The surface that this nanobody covers on peptide methionine sulfoxide reductase MsrA from Leuconostoc mesenteroides is largely helical, with a smaller contribution from a polar loop. All structures and outcomes described here are computed predictions, and none has been tested in the laboratory.

Target sequence: MAIETAIFAGGCFWCMVQPFDSLDGIEKVRSGYTGGHVENPTYEQVLTHTTGHTEAVKIWFDSEKISYRELVEIYWEQTDPTDAMGQFQDRGDNYRPVIFVNSPEQREIAEESRAALAASNRFDEPIVTKIEDAKPFYEAEEYHQDFYKKDPEREALEMAQRLQFKADKWN

Starting nanobody: EVQLVESGGGLVQPGRSLTLSCAASGFLSRYNVLGWYRQAPGKQRELVAAILGGSTNYADSVKGRFTISRDNAKNSIYLQMNSLRPEDTALYYCAAAQRGRPETYWGQGTQVTVSS

Numbering is sequential along each chain and follows no antibody scheme. At the start, the binder's framework residues Y37, R45 and W106 gather around target E153, CDR1 meets target L157, and CDR2 reaches target A160 and Q161. CDR3 hydrogen-bonds to target R154, largely through its own backbone. Each trial edits the current lead, the best design so far, and is judged against it.

In trial 1, predicted binding after S55N+R99L+G100F deteriorates sharply. In the lead, CDR2 residue S55 hydrogen-bonds to target Q161, while in CDR3 R99 forms a salt bridge with target D90 and the G100 backbone bonds to target Y43. Leucine cannot pair with a charge, and phenylalanine restricts a flexible backbone. The variant has no reliable pose, so these explanations are inferences.

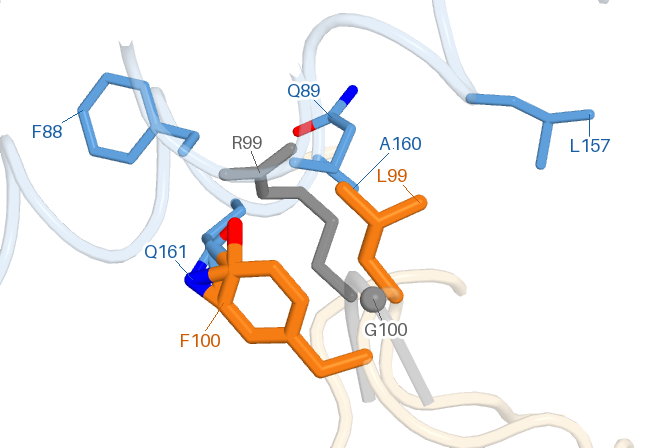
R99L+G100F near target F88, Q89, L157 and Q161, with the old binder laid onto the new pose, old side chains gray, new ones orange and target residues blue. These views use one predicted model apiece and draw its polar contacts as dashes; a bond that most other predictions lack is treated as absent in the text.

In trial 2, the binder with V33E+T104V should bind far less avidly than the current lead. V33 of CDR1 rests against target L157, and T104 of CDR3 hydrogen-bonds to target R154. The new contacts cannot be assigned, but a charge beside leucine and the removal of the threonine hydroxyl are both plausible costs.

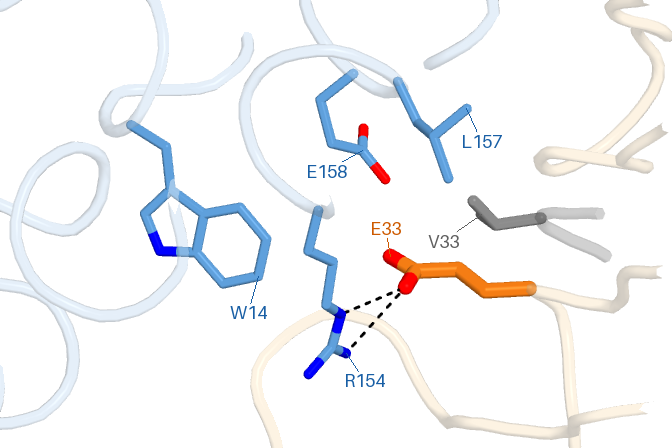
V33E with target W14, R154, L157 and E158.

In trial 3, A50M+R101V produces much looser predicted binding than the current lead. A50 of CDR2 only grazes target L157, while R101 of CDR3 pairs with target E44 and bonds through its backbone to target R154. Methionine may crowd the interface and branched valine may distort the loop, although no dependable placement emerges to test either idea.

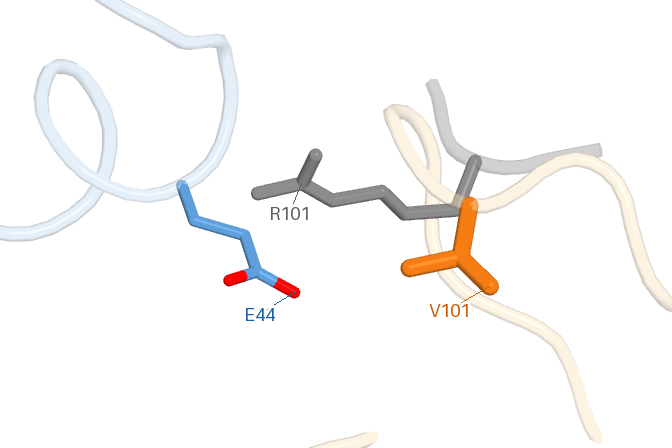
R101V and target E44, with the old binder superposed on the new pose.

The L52M+T104W mutant of trial 4 looks like a large step backward in the predictions. L52 of CDR2 lies against target Q89, L157 and Q161, and methionine preserves its hydrophobic character. Tryptophan replaces the small hydrogen-bonding partner of target R154 with a bulky ring, which may not fit. The resulting complex is too uncertain to separate the edits.

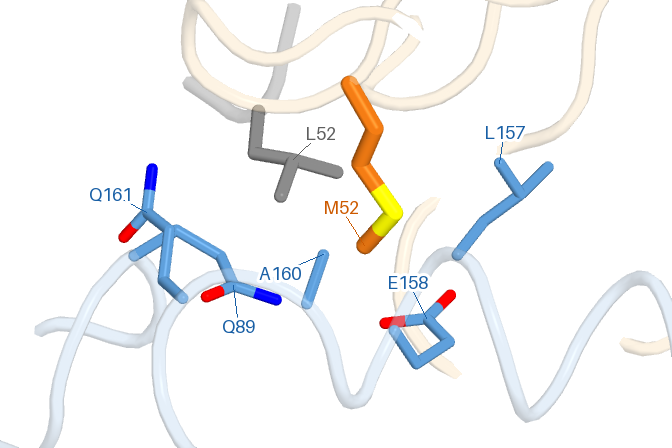
L52M among target Q89, L157, E158, A160 and Q161.

In trial 5, modelled binding after R101L+E103P deteriorates severely, and the binder has no clear docking position. Both original residues bond to target R154 through their backbones. Leucine gives up the charge that pairs with target E44, and proline may bend CDR3 away from the shape those bonds require.

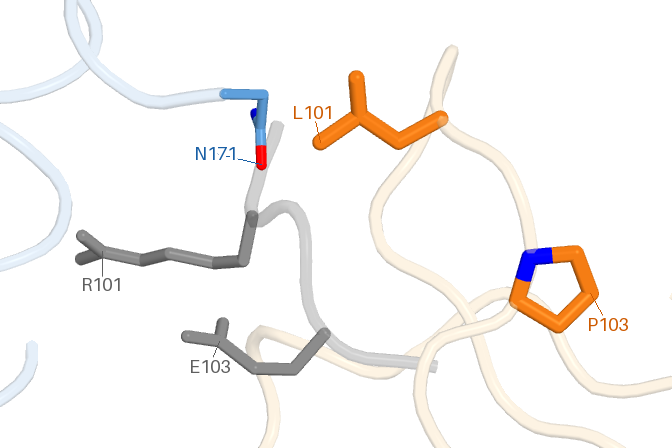
R101L+E103P and target N171, with the old binder overlaid on the new pose.

In trial 6, the binder with R99L+G100F is expected to bind far less avidly than the current lead. Again no pose can be trusted, so the loss in trial 1 does not require S55N. Altering the CDR3 residues that meet target D90 and Y43 is sufficient, though their separate shares are unknown.

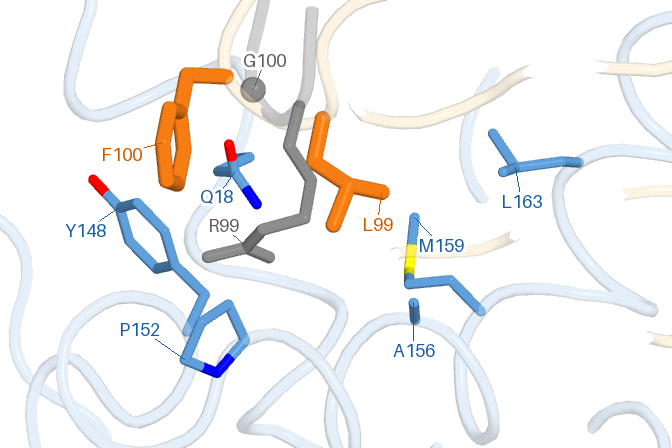
R99L+G100F with target Y148, P152, A156 and M159, the old binder superposed on the new pose.

In trial 7, R99Y+E103Y produces much looser computed binding than the current lead. Tyrosine cannot reproduce the salt bridge from binder R99 to target D90, and a ring at binder position 103 may disturb the backbone that holds target R154. Where either ring would settle is unresolved.

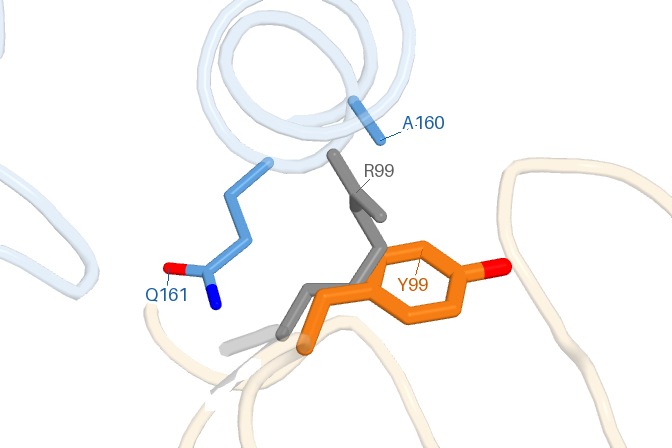
R99Y with target A160 and Q161, the old binder overlaid on the new pose.

The L52H+N57F+R101K mutant of trial 8 looks like an improvement in predicted binding. Binder H52 stays against target Q89 and L157 and adds hydrogen bonds to Q89 and E158, which leucine's side chain cannot make. In CDR2, F57 offers target A160 a broader nonpolar face. Binder K101 keeps the backbone bond to target R154 but loses the E44 salt bridge, and binder S55 lets go of target Q161. No edit can be credited alone, and all three enter the current lead.

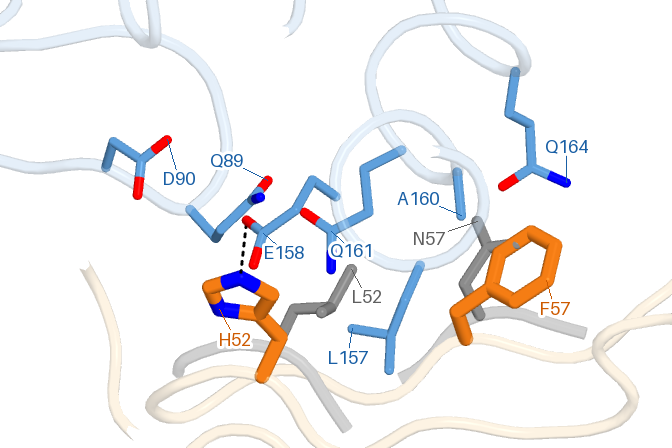
L52H+N57F with target Q89, L157, E158, A160 and Q161.

In trial 9, predicted binding after F57L+G100W+K101W deteriorates greatly. Leucine reduces the side chain over target A160, while adjacent tryptophans load a CDR3 segment that engages the target through its backbone. Crowding is a reasonable guess, but no credible pose supports it.

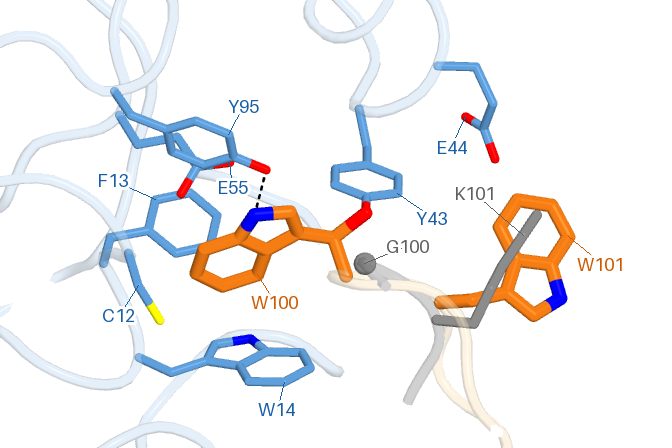
G100W+K101W with target F13, W14, Y43, E44 and Y95.

In trial 10, the binder with K101W+T104R is predicted to bind much less avidly than the current lead. Both replaced residues hydrogen-bond to target R154, K101 through its backbone. The new arrangement is uncertain, but an arginine introduced beside the target's arginine could be repelled.

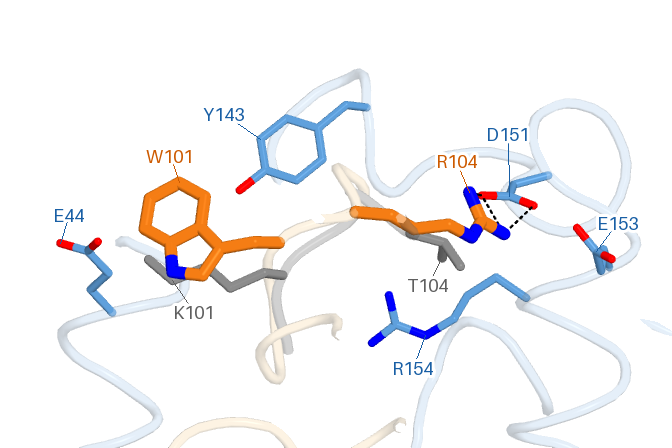
K101W+T104R with target E44, Y143, D151, E153 and R154.

In trial 11, V33L+F57Y produces tighter modelled binding than the current lead. The longer L33 of the binder keeps contact with target L157 and extends to E158, perhaps filling the space better, while Y57 stays on target A160. Binder S55 regains its bond to target Q161, and binder H52 trades its bond to target E158 for one to the L157 backbone. The gain belongs to the pair, and both edits are carried forward.

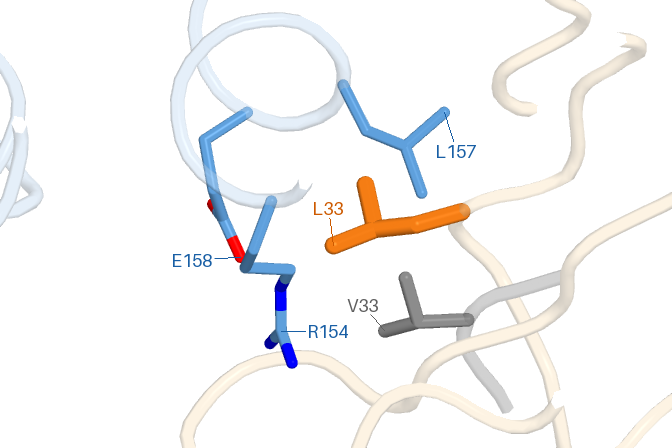
V33L beside target R154, L157 and E158.

The H52S+T104M mutant of trial 12 looks like a wash in the predictions. Serine largely withdraws from target Q89 and Q161, while methionine exchanges the hydrogen bond to target R154 for packing along R154 and L157. The bond to target Y43 passes from binder G100 to R99. Gains and losses may cancel, and the lead is unchanged.

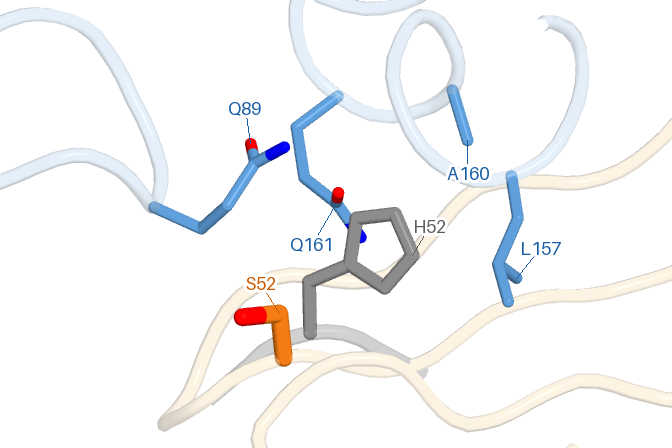
H52S with target Q89, L157, A160 and Q161.

In trial 13, computed binding after G35M+R99Q deteriorates steeply, leaving no well-defined complex. G35 of CDR1 only brushes target L157 and may lack room for a side chain. Binder R99 lies along target Q89 and D90 and bonds to the Q89 backbone; glutamine remains polar but offers the aspartate no opposing charge.

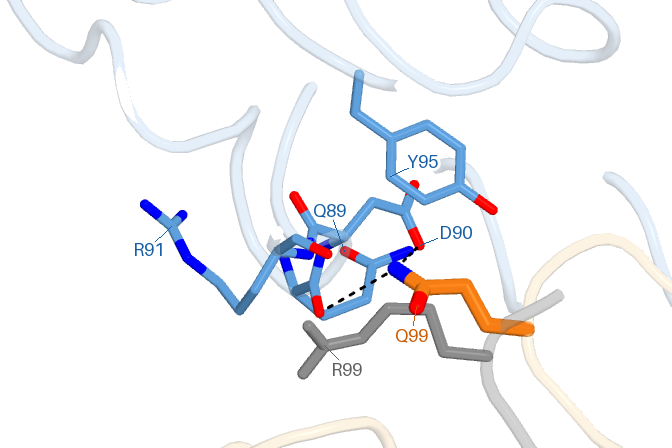
R99Q with target Q89, D90, R91 and Y95.

In trial 14, the binder with Y57N+K101Y is expected to bind about as avidly as the current lead. Asparagine still touches target A160, and tyrosine preserves the backbone bond to target R154. Binder position 101 thus seems able to accept an uncharged ring, at least in this pairing. Neither edit is retained.

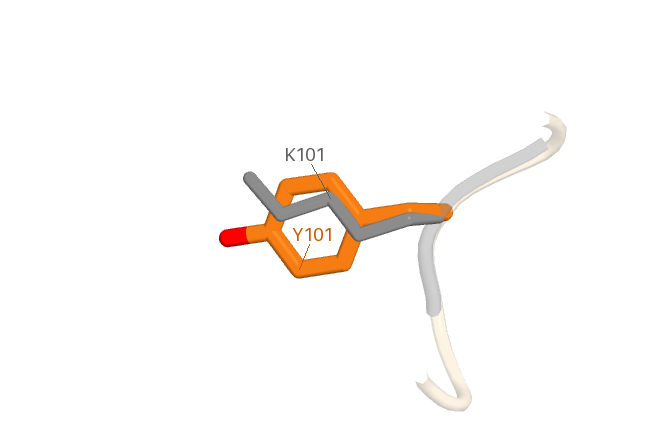
K101Y, with no target residue near enough to be drawn.

In trial 15, H52L+E103P produces far looser predicted binding than the current lead. Leucine removes the imidazole that bonds to the backbone of target L157, and proline constrains a backbone that bonds to target R154. The binder cannot be placed with confidence. The parallel with trial 5 casts suspicion on E103P without isolating it.

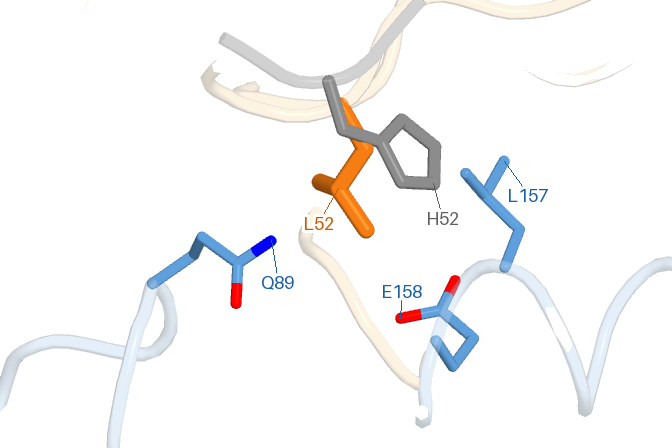
H52L with target Q89, L157 and E158, the old binder superposed on the new pose.

The H52L+P102M mutant of trial 16 looks like an improvement in modelled binding. In CDR3, M102 retains proline's backbone bond to target R154 and nestles against target W14, Y143 and F147, whose aromatic rings suit a flexible, sulfur-containing side chain. Binder L52 forgoes histidine's hydrogen bonds and rests on target L157 and Q161. Both edits join the current lead. Because H52L is tolerated here, proline becomes the likelier cause of the loss in trial 15.

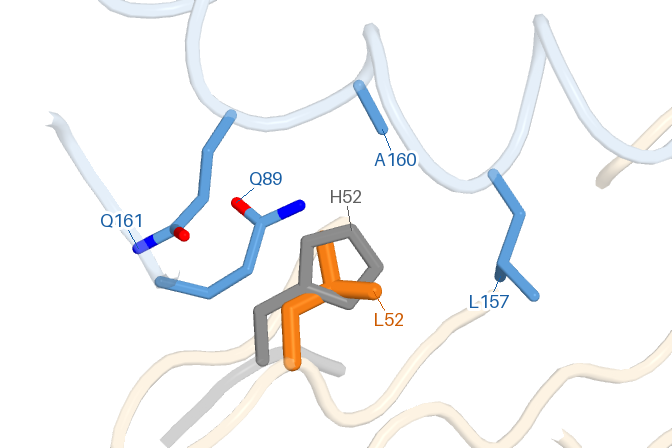
H52L with target Q89, L157, A160 and Q161.

In trial 17, predicted binding after Q98R+M102P remains comparable. Both CDR3 positions keep their backbone bonds to target R154. Proline retains target Y143 but loses W14 and F147, while binder K63 gains a hydrogen bond to target Q164. Either the changes compensate or methionine matters less than its contacts suggest, and the lead stands.

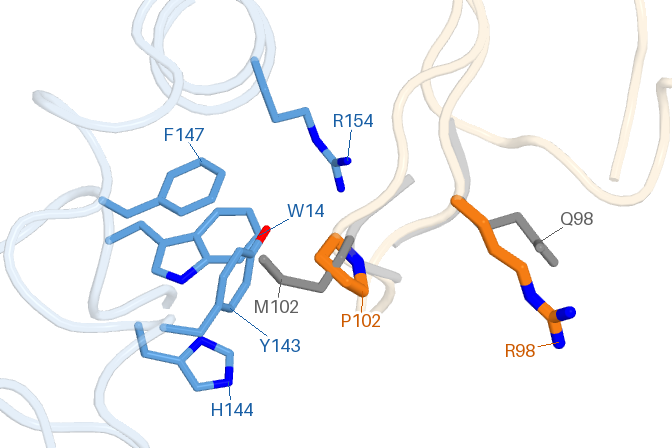
Q98R+M102P with target W14, Y143, H144, F147 and R154.

The L33P+K101L+M102P mutant of trial 18 looks like a step backward in predicted binding. Binder P33 still meets target Q89 and L157, and the backbone bonds to target R154 persist, but P102 falls short of target F147. Elsewhere the binder loses contacts from L52, S55 and R99 to target L157, Q161 and D90, respectively, while gaining others around target F88, Q89 and R91. This suggests a shifted fit, and the edits are not kept.

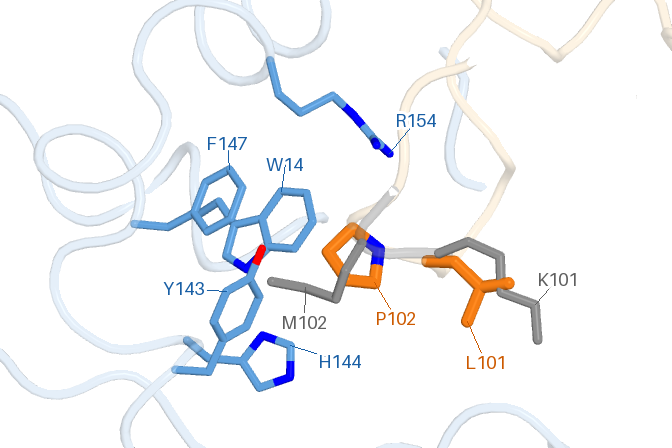
K101L+M102P with target W14, Y143, H144, F147 and R154.

The best design overall is that of trial 16, which differs from the start by V33L+N57Y+R101K+P102M and is predicted to bind far better.

Final nanobody: EVQLVESGGGLVQPGRSLTLSCAASGFLSRYNLLGWYRQAPGKQRELVAAILGGSTYYADSVKGRFTISRDNAKNSIYLQMNSLRPEDTALYYCAAAQRGKMETYWGQGTQVTVSS

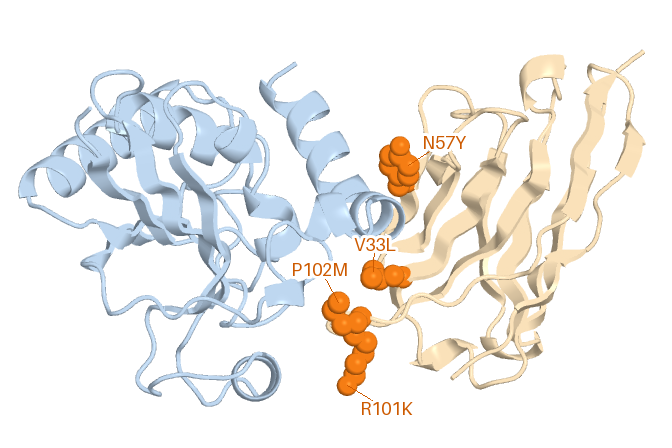
The whole final complex, with the target pale blue, the binder pale orange and side chains that differ from the start as orange spheres.

The predictions favor a binder whose CDR3 backbone holds target R154 through positions 98 and 101 to 103, with the unedited framework residues Y37, R45 and W106 around target E153. They favor keeping binder R99 beside target D90 and G100 near target Y43, since every variant replacing either fares far worse, albeit always alongside other edits. Leucines at binder positions 33 and 52 suit target L157, and methionine at 102 reaches the aromatic patch of target W14, Y143 and F147, though its separate benefit is unproven. Binder positions 57 and 101 appear more permissive, accepting the tyrosine and lysine of the final design or asparagine and tyrosine together, and position 104 suits threonine or possibly methionine. With the same caution about combined edits, the predictions argue against a charge or proline at binder position 33, added bulk at 35, 50 or 100, tryptophan at 101, proline or tyrosine at 103, and valine, tryptophan or arginine at 104.